Engineer: The target is a DUF2442 domain-containing protein from Phormidesmis: MLATKPITTLIESVSYEAKGRCFEISLDNGSKLLVPVDLLVMELWEDGQLKAVPRPTDAQLSTVQVWSGGRSIDIDCIKQNFGLEQLLRAVAS

The starting binder is a nanobody: QVQLVESGGGLVQAGGSLRLSCAASGRTSGIIAMGWFRQAPGKERDIVAAIIIGSIYPYYADSVKGRFTISRDNAKNTVYLQMNSLKPEDTAVYYCNAVVRTPDGSSRYNSWGQGTQVTVSS

The predicted pose of the binder on its target:
């Protein structure tokens, strides 16, 4: 991925794997990405402060869906959205 | 250090609109959230609207929902507050805030602007 070009790879599908507590992401270039949930920072503004989302349940995480035409994944019930670049950065660290 | 500079405040009649801007400079790579707070005379400083960098879920105080919109310029470390349908009770000093991660990643601190006055006349 070049700094001067937009990301052209898109998320084709996402599912939550409860056994490993990770998101399995298939990209339209044929690659797969496994993202442990614990590598994702999940926070919300509450009472004027930035607070961690209570540890999401398997049921909540299972609602994950592809968003923005494949540019992100979304978990609406906990108000969390992660772009592909953010997901890649999380696993690369 | 992160510096925040607000602009766009002023005097406007009730029902009018203003757009506030907050430009961040310095160690901006450490910014994890930005937002707007306000303080009216004799009152505490309260959150108005905020966004976590990268999130599509902005936060709004109940008193401004449907009237105010926070947005961010992805190419710049600038957040905006579009304030529509302004009321006299929106009169306050508006402060930009950033939540910033320390360089070693171990802790966080808040950075604040100097504030910009918004006055809504009836």
């Amino acid at each position: 991925m070049l700094a001067t070009k937009p990301i052209t790879t898109l998320i084709e599908s996402v599912s939550y794997e409860a056994k490993g507590r990770c998101f399995e992401i298939s990209l339209d270039n044929g690659s797969k990405l496994l993202v442990p949930v614990d590598l994702l920072v999940m926070e919300l503004w509450e009472d004027g402060q930035l607070k961690a989302v209570p540890r999401p349940t398997d049921a909540q995480l299972s609602t994950v869906q592809v968003w923005s035409g494949g540019r992100s994944i979304d978990i609406d019930c906990i108000k969390q959205n992660f772009g592909l670049e953010q997901l890649l950065r999380a696993v690369a660290s | 250090q992160v510096q925040l500079v607000e602009s766009g405040g002023g005097l406007v009649q009730a029902g009018g609109s203003l757009r506030l801007s907050c430009a961040a400079s310095g160690r901006t790579s450490g910014i994890i959230a930005m937002g707007w707070f306000r303080q009216a005379p004799g009152k505490e400083r309260d959150i108005v609207a905020a966004i976590i960098i990268g999130s599509i879920y902005p936060y709004y105080a109940d008193s401004v929902k449907g009237r105010f919109t926070i947005s961010r310029d992805n190419a710049k470390n600038t957040v905006y507050l579009q304030m529509n349908s302004l009321k006299p009770e929106d009169t306050a000093v508006y402060y930009c805030n950033a939540v910033v991660r320390t360089p070693d990643g171990s802790s966080r601190y808040n950075s604040w602007g100097q504030g910009t006055q918004v006055t809504v006349s009836s």

Where does it sit?

Analyst: On target strands carrying Glu43, Leu44, Trp45, Leu50, Asp74 and Lys79 through Asn81, plus loop residues including Gly48 and Asp76. Numbering is sequential along each chain, not by antibody convention. All structures and outcomes here are computed predictions, unverified by measurement.

Engineer: The binder's Ile32, in CDR1, grazes target Leu50. Is Ile32→Ala neutral for binding?

Analyst: No, it's predicted to be very detrimental. Alanine makes no lasting contact, so isoleucine's bulk may support the interface or the loop's shape. The starting design remains the parent, which changes only when a step improves on it.

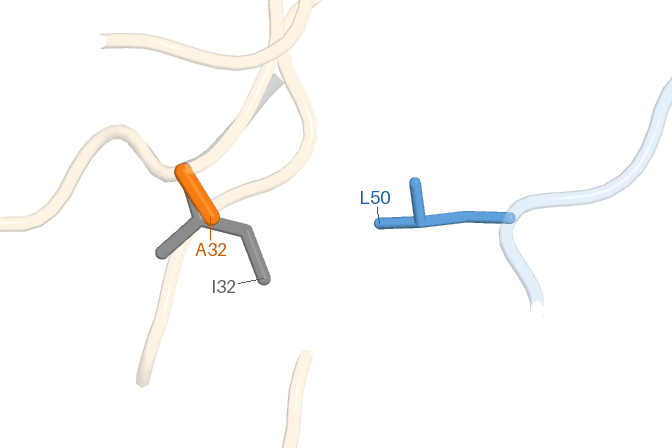
Ile32→Ala beside target Leu50, with the old side chain gray, the new orange and target residues blue. Each close-up shows one of several predicted models, with close polar atoms joined by dashes; some don't hold up in repeat predictions, and the text doesn't count them.

Engineer: Tyr57, in CDR2, hydrogen-bonds to target Asp74 and Asp76 and rests against Lys79 and Gln80. Is Tyr57→Gln with Ile32→Gly favourable or unfavourable?

Analyst: Strongly unfavourable, as modelled. No reliable binding arrangement emerges, and neither edit can be singled out.

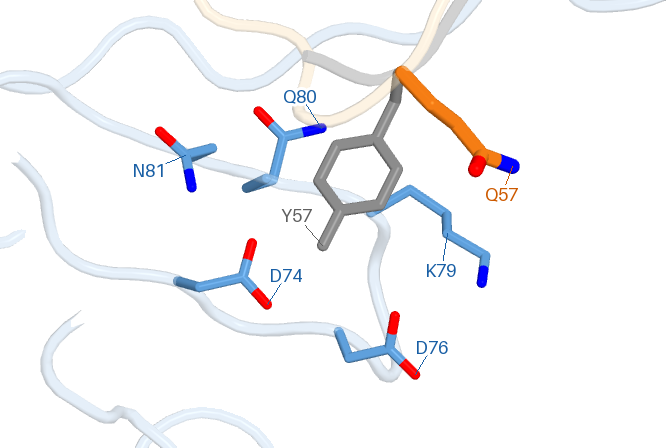
Tyr57→Gln overlaid on the parent's pose, near target Asp74, Asp76, Lys79 and Gln80.

Engineer: Asn97, in CDR3, just brushes target Trp45. Does Asn97→Leu strengthen the hold?

Analyst: Yes, predicted binding strengthens. Leucine lies against Trp45, which also gains a contact with binder Ile52 and a hydrogen bond to binder Ile51's backbone. A nonpolar neighbour probably seats the indole ring better than an amide does. This becomes the parent.

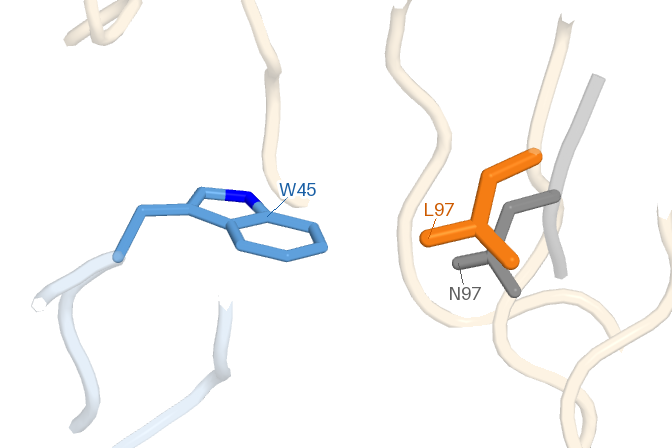
Asn97→Leu beside target Trp45.

Engineer: Ile32 now sits against target Leu50. Would I regret ordering Ile32→Ala on this parent?

Analyst: Probably; predicted binding worsens. Alanine again finds no stable partner, apparently being too short to reach Leu50.

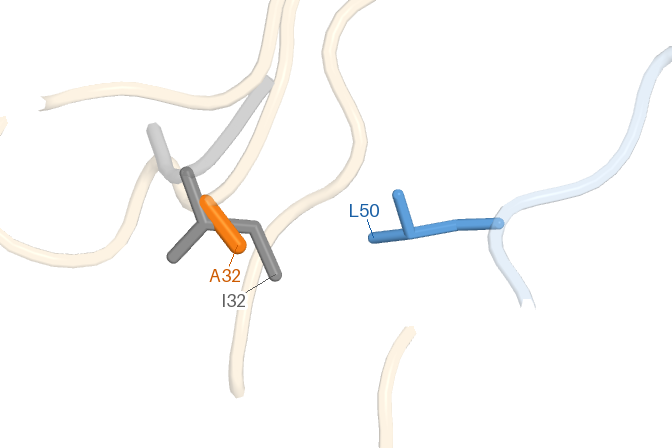
Ile32→Ala near target Leu50.

Engineer: Is Tyr57→Gln with Leu97→Phe neutral? That alters the partners of the target's aspartates and Trp45.

Analyst: No, it's predicted to be very detrimental, with no dependable placement. Losing tyrosine's ring or crowding Trp45 could each contribute.

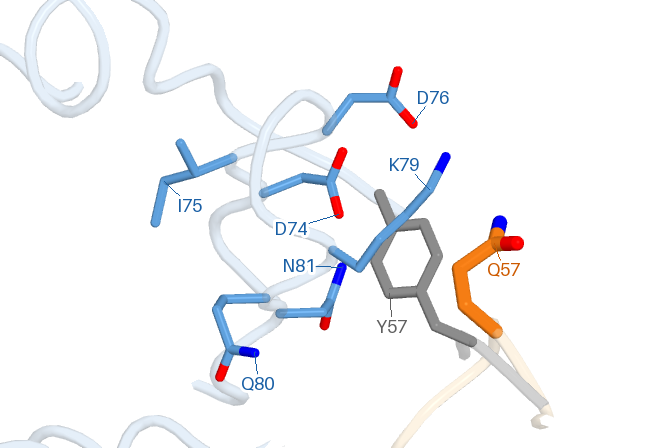
Tyr57→Gln overlaid on the parent's pose, near target Asp74, Ile75, Asp76 and Lys79.

Engineer: Val99, in CDR3, touches target Trp45. State whether Val99→Phe, with Tyr57→His at the aspartates, is favourable.

Analyst: Strongly unfavourable in the prediction. The binder's position becomes uncertain. Phenylalanine may be too bulky beside Trp45, but this step doesn't isolate it.

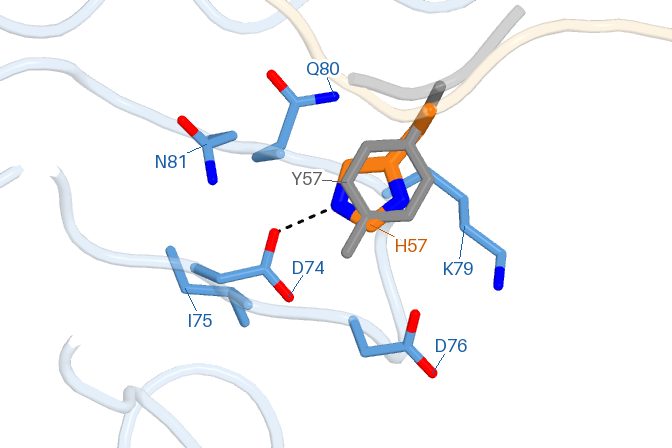
Tyr57→His near target Asp74, Asp76, Lys79 and Gln80.

Engineer: Arg108, in CDR3, forms a salt bridge with target Glu43. Does Arg108→Ile strengthen binding?

Analyst: No, modelled binding gets much weaker. Isoleucine makes no persistent contact, and the likely cost is leaving Glu43 without a positive partner.

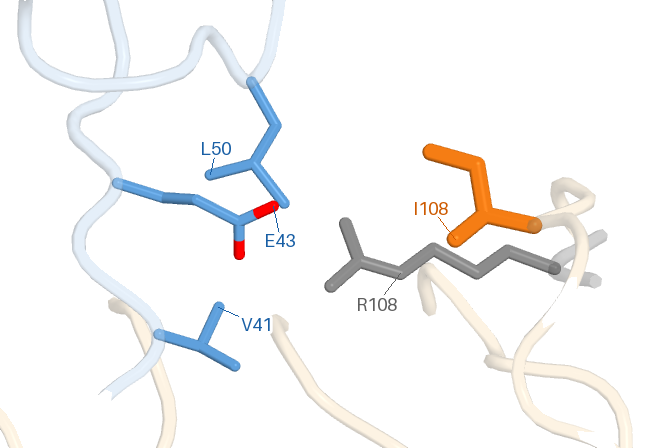
Arg108→Ile near target Val41, Glu43 and Leu50.

Engineer: Binder Ala50, in CDR2, meets target Trp45, while Ile32 meets target Leu50. Would I regret Ile32→Thr with Ala50→Leu?

Analyst: Probably; expected binding is far worse. No convincing complex forms. Leucine might crowd Trp45, or threonine might weaken the nonpolar contact with Leu50.

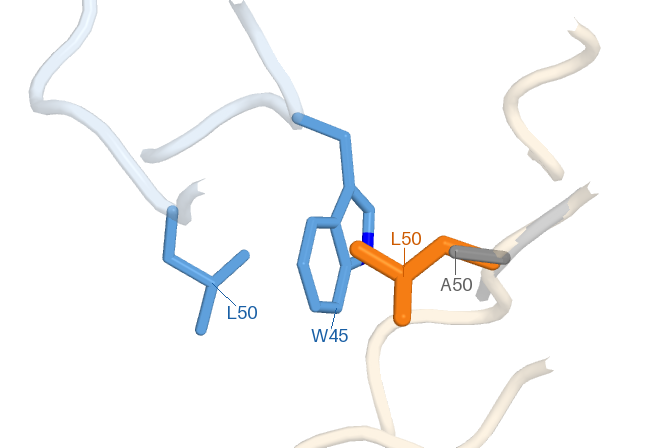
Ala50→Leu overlaid on the parent's pose, beside target Trp45 and Leu50.

Engineer: Ile56, in CDR2, touches target Trp67 and Asn81. Is Ile56→Val neutral?

Analyst: No, it's predicted to be detrimental. Valine keeps Asn81 and loses Trp67, though that alone doesn't establish the cause.

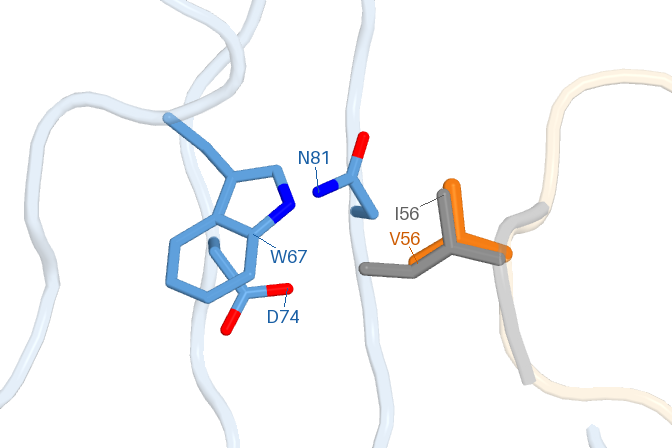
Ile56→Val near target Trp67, Asp74 and Asn81.

Engineer: Ala33, in CDR1, contacts target Trp45 and Leu50; Ser55, in CDR2, has no regular partner. Is Ala33→Gly with Ser55→Asn favourable or unfavourable?

Analyst: Favourable, as computed. Glycine only skims Trp45, while Asn55 hydrogen-bonds to the backbone of target Lys79 and Asn81. The amide's longer reach plausibly helps, though neither edit appears alone. Both enter the parent.

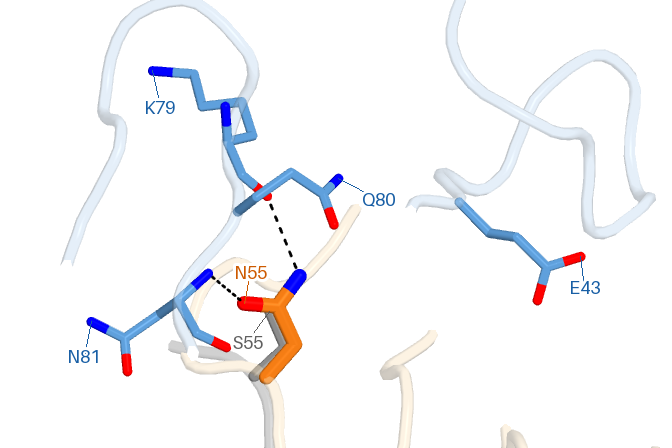
Ser55→Asn near target Glu43, Lys79, Gln80 and Asn81.

Engineer: Does Arg108→Asn, at the salt bridge to target Glu43, strengthen the hold?

Analyst: No, predicted binding weakens. Asparagine doesn't engage the target. Binder Arg101 pairs with Glu43 instead, which may partly compensate.

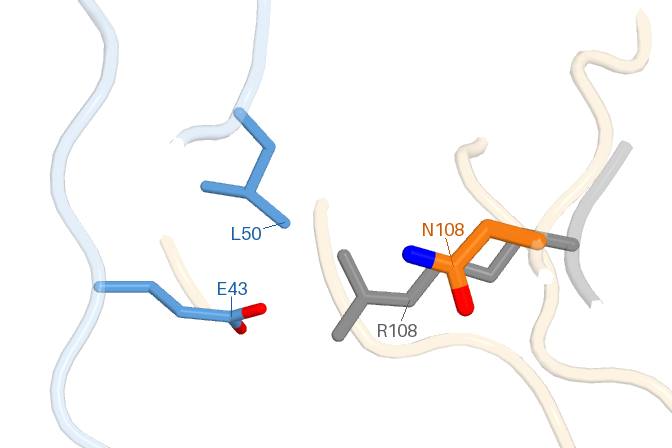
Arg108→Asn near target Glu43 and Leu50.

Engineer: Ile52, in CDR2, nestles among target Glu43, Leu44, Trp45 and Leu50. Would I regret ordering Ile52→Trp?

Analyst: Probably; modelled binding is far worse. The binder can't be placed reliably, suggesting that a broad, rigid ring doesn't fit this niche.

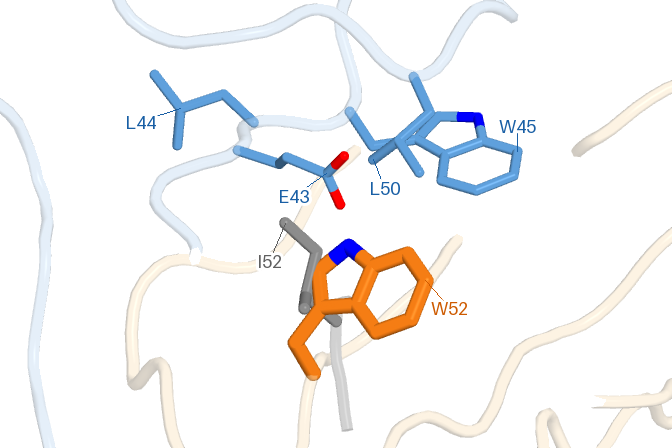
Ile52→Trp among target Glu43, Leu44, Trp45 and Leu50.

Engineer: Tyr57 still bonds to both target aspartates. Is Tyr57→His alone neutral?

Analyst: Yes, roughly neutral in the prediction. Histidine hydrogen-bonds to target Asp74 and touches Asp76, Lys79 and Gln80, while binder Asn55 loses its bond to target Asn81. Another polar ring seems adequate, which casts suspicion on Val99→Phe in the earlier pair. The parent keeps tyrosine.

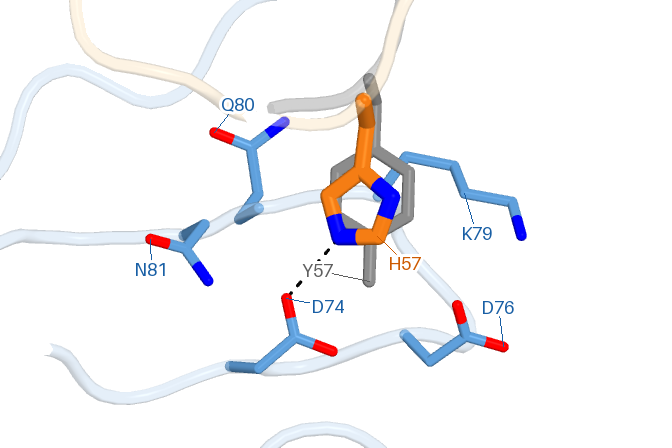
Tyr57→His near target Asp74, Asp76, Lys79, Gln80 and Asn81.

Engineer: Ile51's backbone bonds to target Trp45, and Ile56 touches target Trp67 and Asn81. State whether Ile51→Val with Ile56→Leu is favourable.

Analyst: Unfavourable, as modelled. Val51 preserves the backbone bond, Leu56 retains only Asn81, and binder Asn55 loses its bond to that residue. The edits' effects can't be separated.

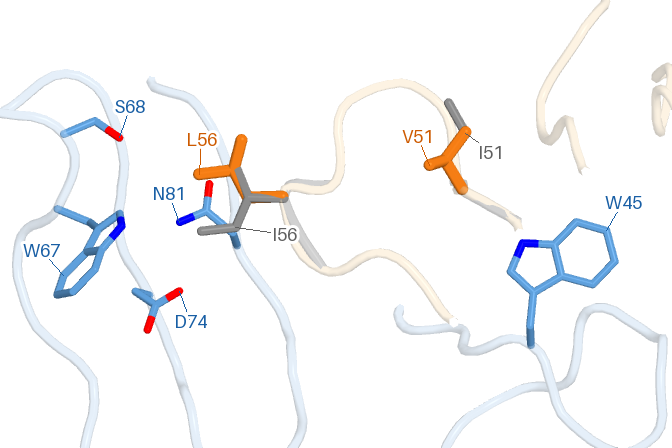
Ile56→Leu and Ile51→Val with target Trp45, Trp67 and Asn81.

Engineer: Does Ile56→Pro, at those same Trp67 and Asn81 contacts, strengthen binding?

Analyst: Yes, predicted binding strengthens, and proline joins the parent. It touches only Asn81; binder Asn55 loses its Asn81 bond, and Tyr57 loses contact with target Gln80. The contacts don't explain the gain. Proline may fix the loop in a useful shape, and touching Trp67 appears dispensable.

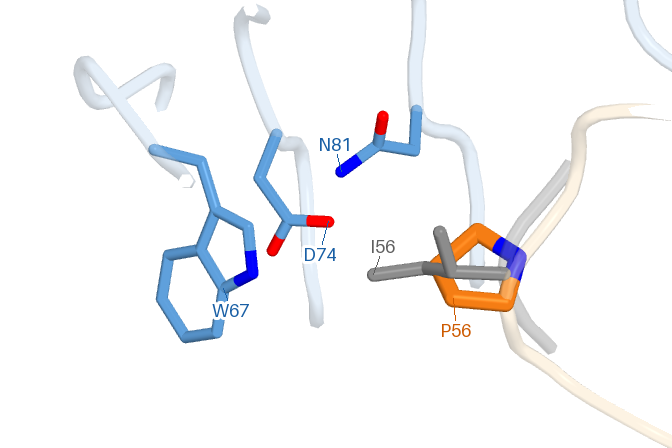
Ile56→Pro near target Trp67, Asp74 and Asn81.

Engineer: Pro56 meets target Asn81, and Tyr59, also in CDR2, meets target Trp45. Would I regret Pro56→Phe with Tyr59→Phe?

Analyst: Probably; expected binding is far worse. Both contacts persist and Tyr57 regains target Gln80, so contacts offer no explanation. Losing proline's constraint or tyrosine's hydroxyl could matter.

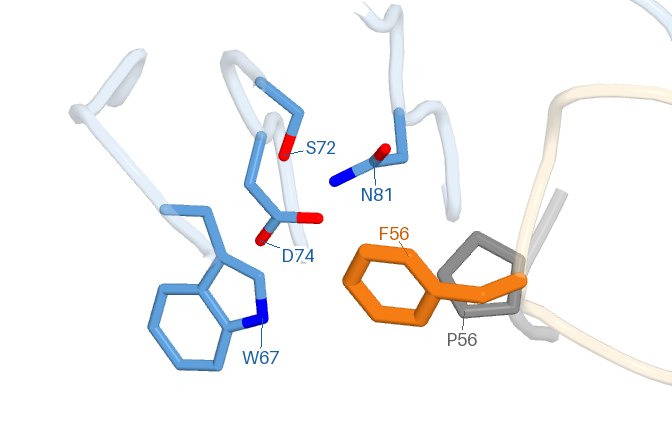
Pro56→Phe near target Trp67, Ser72, Asp74 and Asn81.

Engineer: Is Ile52→His neutral, in the niche formed by target Glu43, Leu44, Trp45 and Leu50?

Analyst: No, it's predicted to be very detrimental. Histidine keeps only Leu50. As with tryptophan, a flat ring seems a poor substitute for a branched aliphatic chain.

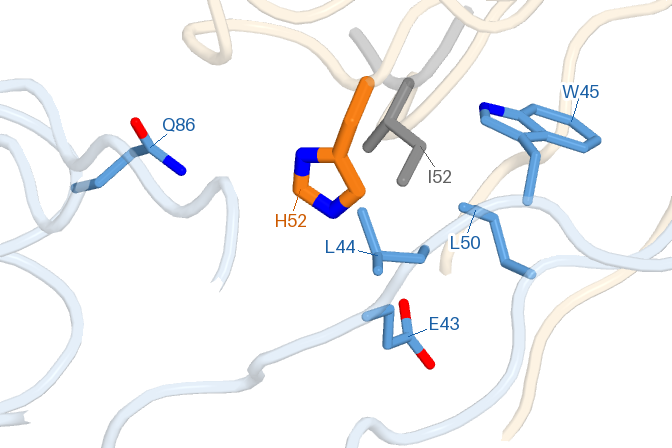
Ile52→His among target Glu43, Leu44, Trp45 and Leu50.

Engineer: Binder Ala50 still lies against target Trp45. Is Ala50→Tyr favourable or unfavourable?

Analyst: Strongly unfavourable, as computed. No trustworthy arrangement results, probably because tyrosine needs space that Trp45 occupies.

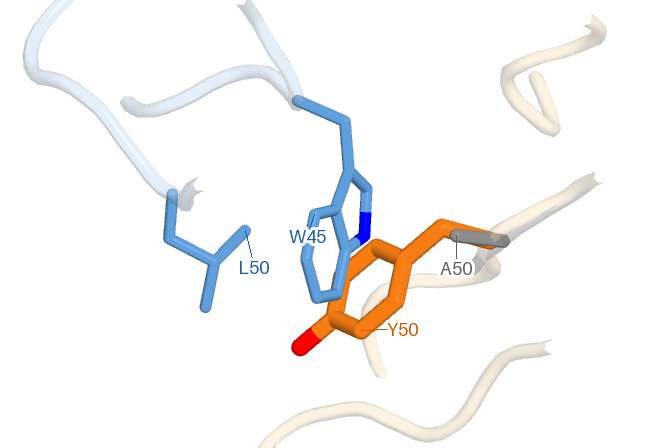
Ala50→Tyr overlaid on the parent's pose, beside target Trp45 and Leu50.

Engineer: Which design comes out best?

Analyst: The one carrying Ala33→Gly, Ser55→Asn, Ile56→Pro and Asn97→Leu: QVQLVESGGGLVQAGGSLRLSCAASGRTSGIIGMGWFRQAPGKERDIVAAIIIGNPYPYYADSVKGRFTISRDNAKNTVYLQMNSLKPEDTAVYYCLAVVRTPDGSSRYNSWGQGTQVTVSS

It is predicted to bind far better than the start, with a confidently modelled interface.

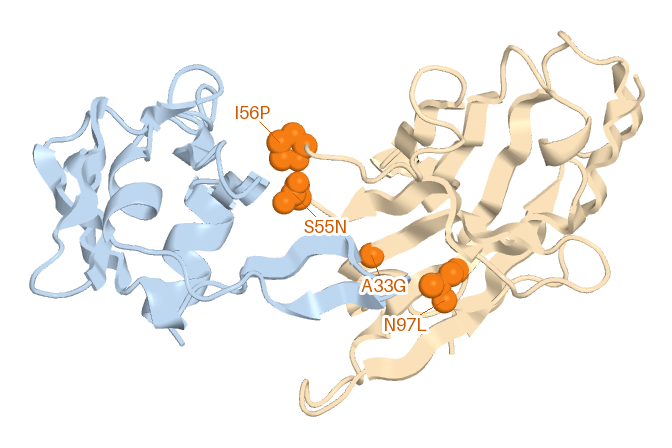
The final complex, target pale blue and binder pale orange, with side chains that differ from the start as orange spheres.

Engineer: What does this target want from a binder?

Analyst: The predictions favour a snug, largely nonpolar enclosure for target Trp45 and Leu50, built from binder Ile32, Ile47, Ala50, Ile52, Tyr59, Leu97 and Val99, with a backbone hydrogen bond from Ile51. Around it, they favour arginine at binder position 108 for target Glu43, a hydrogen-bonding ring at 57 for target Asp74 and Asp76, and proline at 56. Binder Asn55, reaching the backbone of target Lys79, is favoured together with Gly33.

On the binder, they argue against shrinking Ile32, enlarging Ala50, putting a ring at 52 or removing the charge at 108.